# Swapping residues in a nanobody against a GGDEF domain

The surface covered by this nanobody was a β-strand and a neighbouring helix on a GGDEF domain-containing protein from Gammaproteobacteria. It offered backbone hydrogen bonds beside a hydrophobic patch with a few charges around it. None of the binders was made or tested, so all structures and binding effects are predictions.

Target sequence: LFQFLERLLAEKAGKSPVAVLMLDLDRFKPINDQHGHPAGDAVLYAIAERLSACVSQDDTVARMGGDEFPLLLPSQGDREIALKRAIQVAELILGRLARPFPLEGREFFVTASIGVALS

Starting nanobody: QVQLVESGGGLVQPGGSLRLSCAASGSIGIVLSRGWYRQAPGKQRELVAHITSGGSTNYADSVKGRFTISRDNAKNTVYLQMNSLKPEDTAVYYCNEITLTPLDDDGDFYKIKASWGQGTQVTVSS

Computed backbone of the complex, before any changes:
């Protein structure tokens, strides 16, 4: 995880301060084990949609390793400003994920934590 | 490991009042905010109110003017005062806590996490 974040930060042109967020889903494996991979994939797709709604057009949301979602948040200010925005985005994401995922007559509840790396 | 325990739910008539409490213990890191969500039968869980560590509050439009979130930092407890209750307020109410944990000494890496209580039932019925 940190190796990916470090590589992503190193590739950013301009060397502006950035924050990288990594969404870490709690207990996602049981969804696949109990309901099959198509259900797990549908939940992951729905998560990606909700994440995209939490960021601006200058931000980047990606999917890595099946259940990992790195987000890149360029900053227009110093590290303090970058951290404040990262916290705001993370709180929004966690609030949006608190809503269940209603798929094919079922509701899936996922929780997550978010790692933050500042450049 | 943090534990969040909701209390104060129950059955109440329309127009009545209830006060929900959420006591936190074992919080790890810096508390950024605490809040209340609710989930009615057949509906998705929705934000009701939240309060930041700095004291700023935010409410869902459907509860503005009727509900008040507050906190007692000495007791690590957040409250939801619910007045003028309507049948539409019937739901399981959950509290949550958002925390920030530094992962290194240089301030380069952090973890942000939501923690949830088990919920308390509020029923508004004649």
């Amino acid at each position: 995880l940190f190796q990916f974040l470090e590589r992503l930060l190193a590739e950013k042109a301009g060397k502006s301060p950035v924050a990288v967020l990594m969404l870490d889903l709690d207990r996602f494996k049981p969804i696949n084990d109990q309901h099959g991979h198509p259900a797990g994939d549908a939940v992951l797709y729905a998560i990606a949609e909700r994440l995209s709604a939490c960021v601006s057009q200058d931000d980047t949301v990606a999917r890595m390793g099946g259940d990992e979602f790195p987000l890149l948040l360029p900053s227009q200010g110093d590290r303090e400003i970058a951290l404040k925005r990262a916290i705001q985005v993370a709180e929004l994401i966690l609030g949006r994920l608190a809503r269940p995922f209603p798929l094919e007559g079922r509701e899936f509840f996922v929780t997550a934590s978010i790692g933050v790396a500042l450049s | 490991q943090v534990q969040l325990v909701e209390s104060g739910g129950g059955l109440v008539q329309p127009g009545g009042s209830l006060r929900l409490s959420c006591a936190a213990s074992g919080s790890i890191g810096i508390v950024l905010s605490r809040g209340w969500y609710r989930q009615a039968p057949g509906k998705q869980r929705e934000l009701v109110a939240h309060i930041t560590s700095g004291g700023s509050t935010n409410y869902a439009d459907s509860v503005k003017g009727r509900f008040t979130i507050s906190r007692d930092n000495a007791k690590n407890t957040v409250y939801l005062q619910m007045n003028s209750l309507k049948p539409e307020d019937t739901a399981v109410y959950y509290c949550n806590e958002i925390t920030l944990t530094p992962l290194d000494d240089d301030g380069d890496f952090y973890k942000i996490k939501a923690s949830w209580g088990q919920g308390t039932q509020v029923t508004v019925s004649s």

Numbering is sequential along each chain, without an antibody scheme, and residues are the binder's unless marked as the target's.

The binder's third variable loop, CDR3, lay along the strand, with D108, Y110 and I112 making backbone hydrogen bonds to target L118, V116 and I114. Each candidate was built from the best design so far, the working design, and compared with it.

## D to P at position 106, Y to D at 110, I to F at 112

Against this candidate, the starting design had a large predicted advantage and was kept. Y110 had rested on target L83 and L118, and I112 on target I87, A90 and V116. The candidate could not be placed reliably, perhaps because it brought charge and extra bulk into this hydrophobic patch.

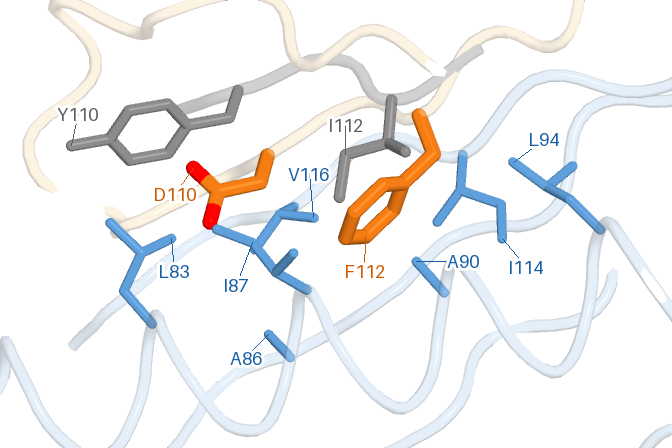
The swaps to D110 and F112 are overlaid on the earlier pose near target L83, I87 and V116, with old side chains gray, new ones orange and target residues blue. These views use one predicted model apiece and draw its polar contacts as dashes; some don't hold up in repeat predictions, and the text doesn't count them.

## P to V at position 102, K to R at 113, A to P at 114

In the presence of these swaps, predicted binding was enhanced, and this became the working design. P114 kept alanine's contact with target L94 and added target A112, so its rigid ring may have filled the space better. R113 still touched target S113, and V102 had no steady partner. Nearby, K111 traded target S113 for a salt bridge to target D24. No single swap could be credited.

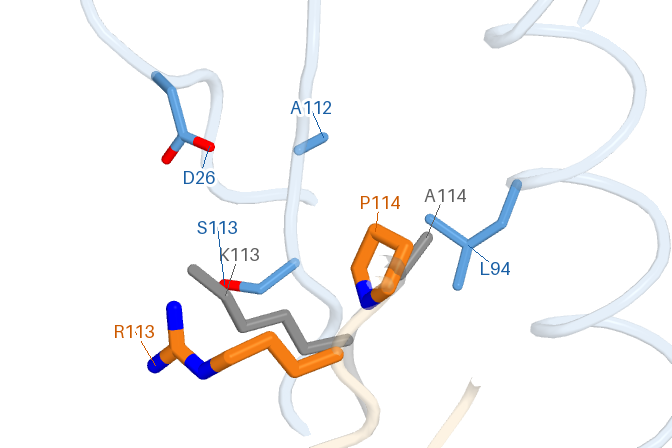
The swaps to R113 and P114 appear beside target L94, A112 and S113.

## I to D at position 98, D to Y at 108, P to E at 114

Incorporating these swaps was predicted to reduce affinity sharply, and no dependable pose emerged. Tyrosine could not reproduce D108's salt bridge to target R79. Both new acids replaced residues touching hydrophobic target L94, and target E91 may also have repelled D98.

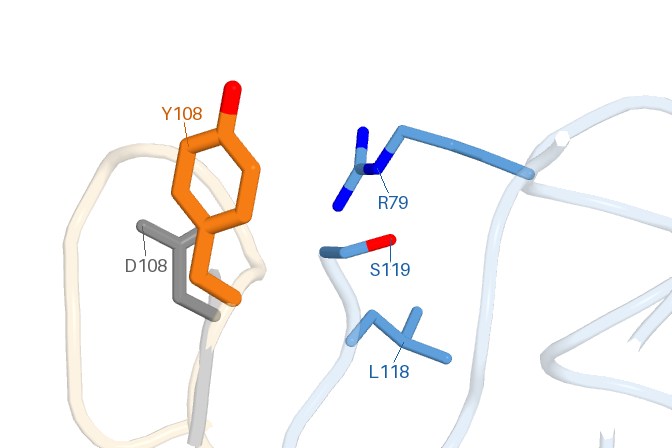
The swap to Y108 is shown with target R79 and L118.

## I to L at position 98, I to L at 112, P to E at 114

With these swaps, the binder was expected to bind far less tightly, and its placement was uncertain. The leucines changed only branching, whereas glutamate put a charge where proline had met target L94 and A112. That made E114 a plausible, though unproven, cause.

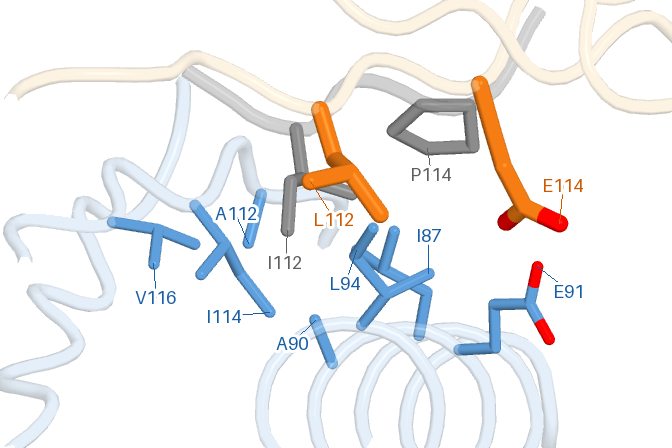
The swaps to L112 and E114 are drawn near target I87, A90 and L94.

## D to V at position 108, Y to I at 110, I to W at 112

Once these swaps were present, the modelled hold loosened greatly, leaving no trustworthy pose. Valine removed the charge facing target R79, and isoleucine removed the ring on target L83. Tryptophan may have been too large for the space by target I87 and A90.

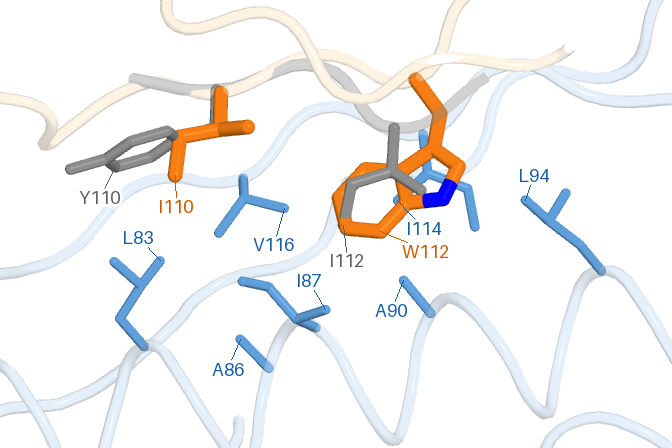
The swaps to I110 and W112 appear with target L83, I87 and A90.

## T to S at position 99, D to I at 108, R to K at 113

Compared with this candidate, the working design had the predicted advantage. I108 kept the backbone bond to target L118 but lost the salt bridge to target R79. New contacts elsewhere, including L103 on target F2, apparently did not compensate. K113 still met target S113, and S99 had no steady contact.

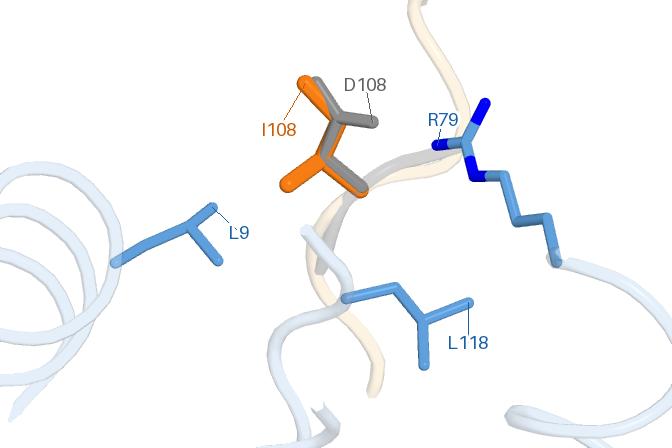
The swap to I108 is shown near target R79 and L118.

## D to S at position 108, Y to I at 110, I to L at 112

In the presence of these swaps, computed binding was greatly diminished. The strand pairing survived, but I110 met target I87 in place of target L83 and L118, while L112 lost target I87. S108 offered target R79 only a hydrogen bond, and L32 and S33 lost their helix contacts. Backbone pairing alone seemed insufficient.

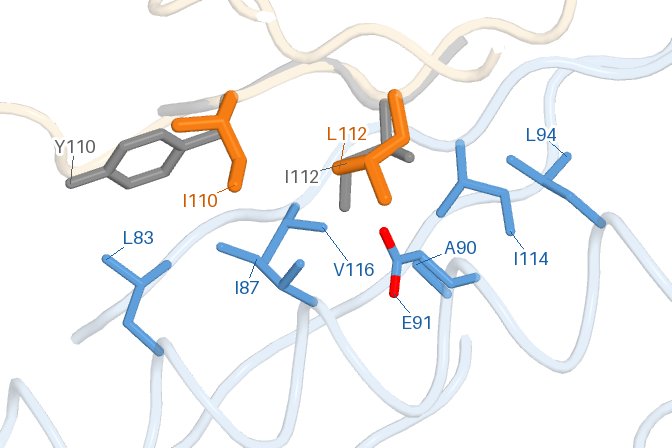
The swaps to I110 and L112 are drawn with target L83, I87 and V116.

## F to H at position 109, K to G at 111, P to R at 114

Incorporating these swaps was expected to cut affinity severely, and no reliable complex was obtained. Glycine removed the salt bridge to target D24 and probably made the strand floppier. Histidine and arginine added polarity where nonpolar rings had touched target A117 and L94.

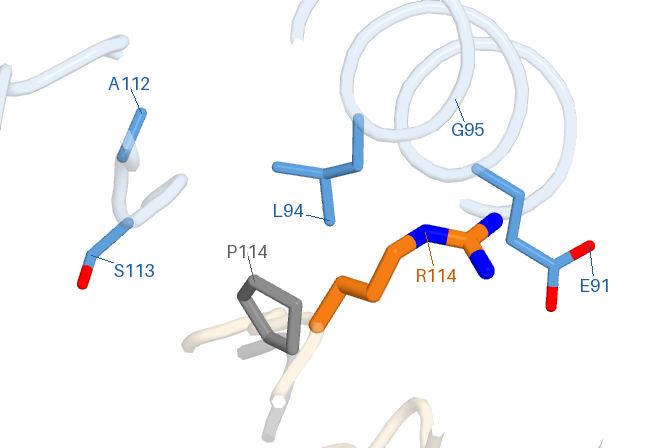
The swap to R114 appears among target E91, L94 and A112.

## D to W at position 108, F to E at 109, R to S at 113

With these swaps, the binder was predicted to bind about as tightly, so the working design stayed. W108 lay against target R79 and L118, perhaps making up for its lost salt bridge through packing. E109 only grazed the strand, and K111 lost its bridge to target D24, but binder S113 hydrogen-bonded to target S113.

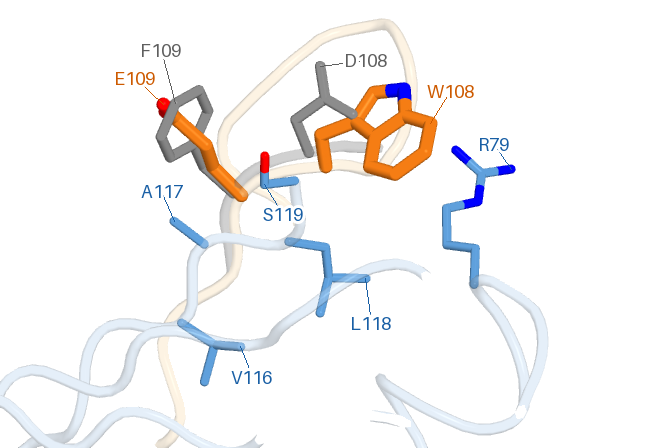
The swaps to W108 and E109 are shown with target R79, A117 and L118.

## F to Y at position 109, Y to I at 110, I to A at 112

Given these swaps, the predicted hold became much looser, and the binder's position was unresolved. Smaller side chains at 110 and 112 may have left gaps against target L83, I87 and A90.

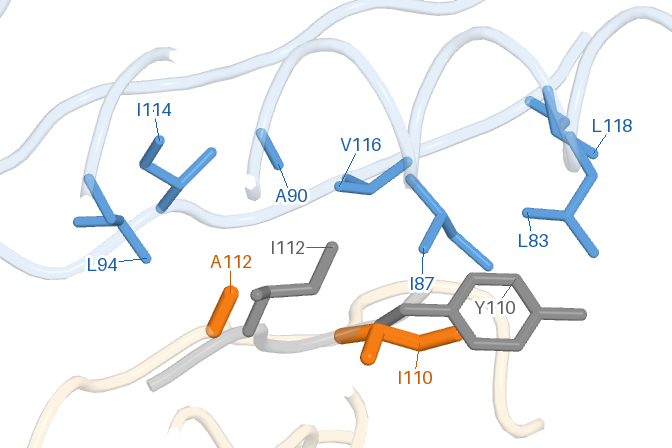
The swaps to I110 and A112 appear near target L83, I87 and A90.

## D to S at position 108, K to R at 111, P to A at 114

Between this candidate and the working design, predicted binding favored the working design. Two salt bridges disappeared: S108 only hydrogen-bonded to target R79, and R111, though still positive, touched target S113 instead of target D24. A114 kept target L94 but lost target A112.

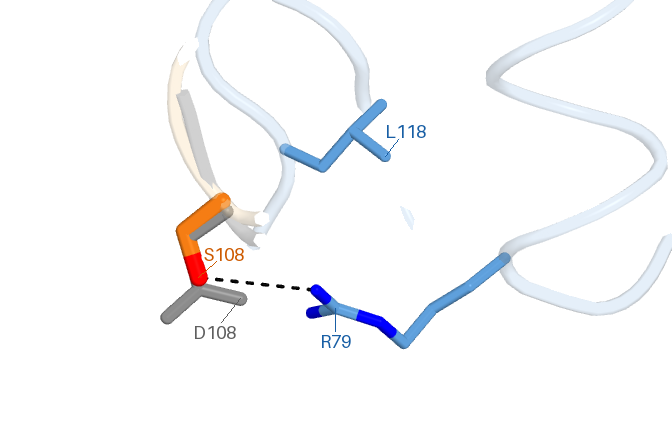
The swap to S108 is drawn beside target R79 and L118.

## D to S at position 108, K to Y at 111, P to A at 114

In the presence of these swaps, predicted binding fell steeply. Only position 111 differed from the previous candidate, so tyrosine fared worse than arginine in this setting. Y111 hydrogen-bonded to target D24 and S113, while S108 made no bond to target R79. The contacts did not fully explain so large a drop.

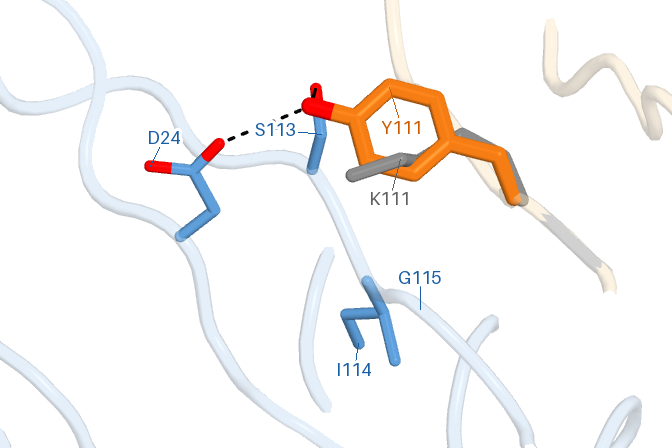
The swap to Y111 is shown with target D24, S113 and I114.

## I to S at position 30, G to D at 54, N to K at 58

Incorporating these swaps was predicted to boost affinity, and all three were carried forward. These CDR1 and CDR2 positions had no steady target contact before or after, and framework Q44 lost its contact with target P100. The interface therefore offered no explanation.

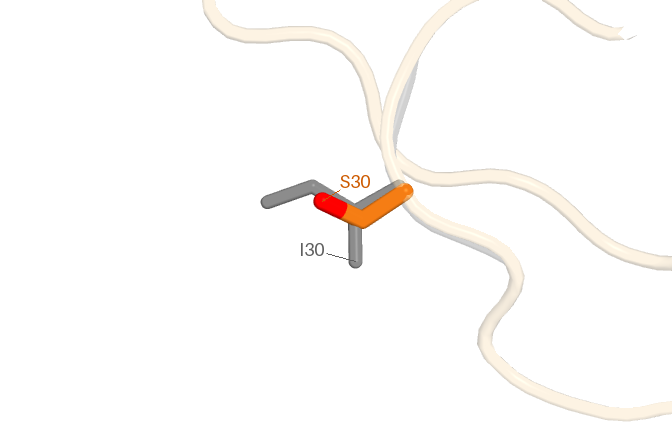
The swap to S30 is shown with no target residue close enough to draw.

## L to F at position 100, D to S at 106, D to S at 108

With these swaps, the modelled binder bound less tightly. F100 lost leucine's contact with target I87, showing that a bigger side chain need not pack more. At target R79, S108 replaced the salt bridge with a hydrogen bond, G107 lost its backbone bond, and position 106 remained marginal.

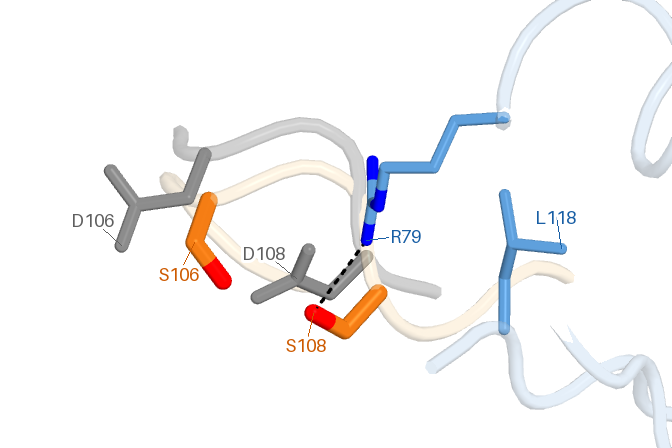
The swaps to S106 and S108 appear with target R79 and L118.

## Y to H at position 110, R to K at 113, P to R at 114

Once these swaps were in place, the hold was predicted to loosen greatly, with no convincing pose. Histidine, being smaller, probably covered target L83, V116 and L118 less well, and arginine again brought charge toward target L94.

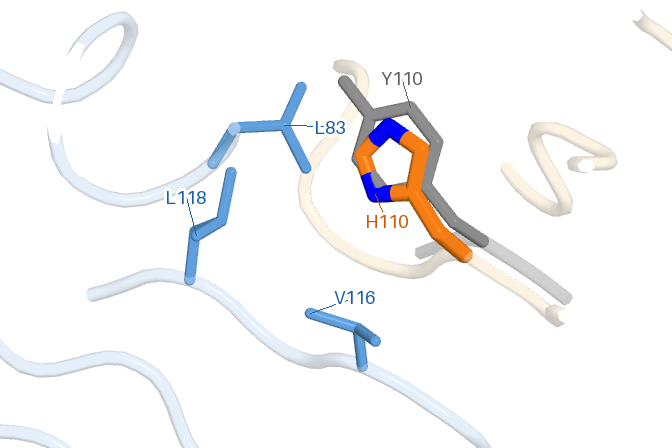
The swap to H110 is drawn with target L83, V116 and L118.

## L to E at position 32, S to N at 33, Y to N at 110

Against this candidate, the working design led by a wide predicted margin. No reliable placement was found. In CDR1, L32 had touched target I87 and E91, and S33 had hydrogen-bonded to that same acid, which E32 might repel. Asparagine also removed the aromatic surface at 110.

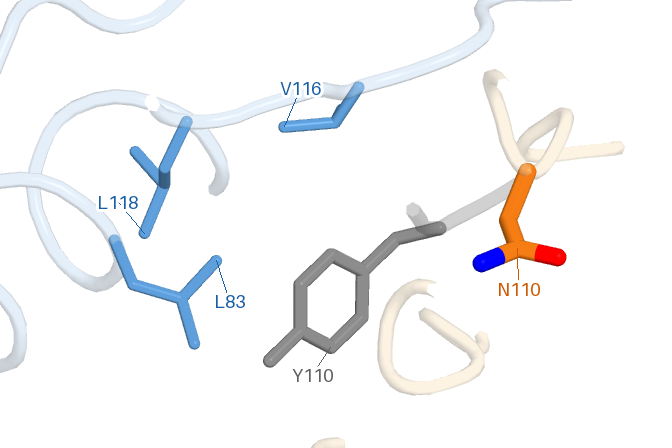
The swap to N110 appears beside target L83, V116 and L118.

## L to I at position 100, Y to K at 110, I to L at 112

In the presence of these swaps, expected binding was much diminished, and the pose was uncertain. Lysine put a charge where tyrosine had covered hydrophobic residues, a likely cost. The other swaps reshaped two side chains that had touched target I87.

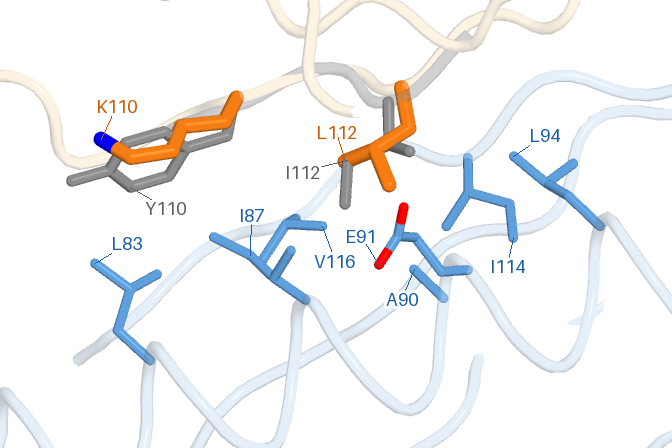
The swaps to K110 and L112 are shown near target L83, I87 and V116.

## T to S at position 52, K to W at 111, I to V at 112

Incorporating these swaps raised predicted affinity, and this became the working design. W111 gave up the salt bridge but spread across target F2, D24, S113, I114 and G115. V112, β-branched like isoleucine, lost target I87 but kept target A90 and the backbone bond to target I114. S52 had no steady contact. Tryptophan's broad packing was a plausible source of the gain, though it was never tried alone.

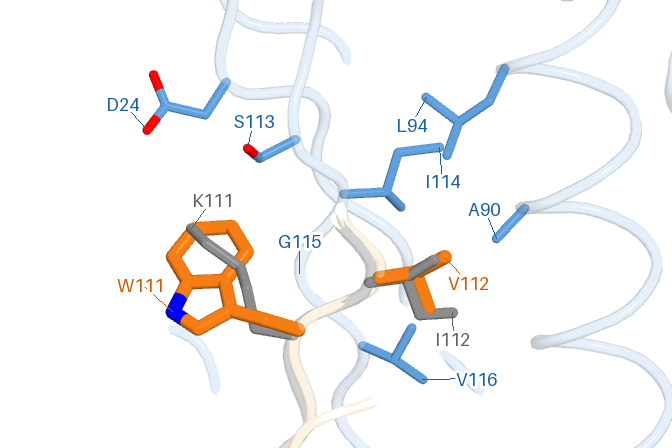
The swaps to W111 and V112 appear with target D24, A90, S113 and G115.

## The final design

That candidate was the best overall, predicted to bind far better than the start, with a confidently modelled interface. It carried the new residues S30, S52, D54, K58, V102, W111, V112, R113 and P114.

Final sequence: QVQLVESGGGLVQPGGSLRLSCAASGSIGSVLSRGWYRQAPGKQRELVAHISSDGSTKYADSVKGRFTISRDNAKNTVYLQMNSLKPEDTAVYYCNEITLTVLDDDGDFYWVRPSWGQGTQVTVSS

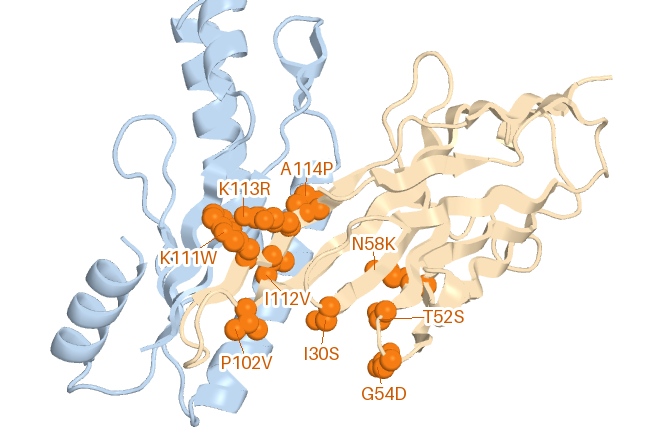
The final complex shows the target in pale blue, the binder in pale orange and the changed side chains as orange spheres.

## What this target wants from a binder

The predictions favored a CDR3 paired with the target strand through positions 108, 110 and 112, supported by L32, S33, I98 and L100 on the helix. They favored tyrosine at 110, since every candidate replacing it fared far worse, although always with other swaps. The preferred designs had valine or isoleucine at 112 and proline at 114. Tryptophan suited 111, but tyrosine's result suggested that not every aromatic ring would. Aspartate at 108 complemented target R79, and tryptophan there appeared tolerable.

The predictions disfavored candidates with charge at 114, acids at 32 or 98, or leucine, alanine or aromatic rings at 112. Because the swaps came in groups, these preferences remain inferences.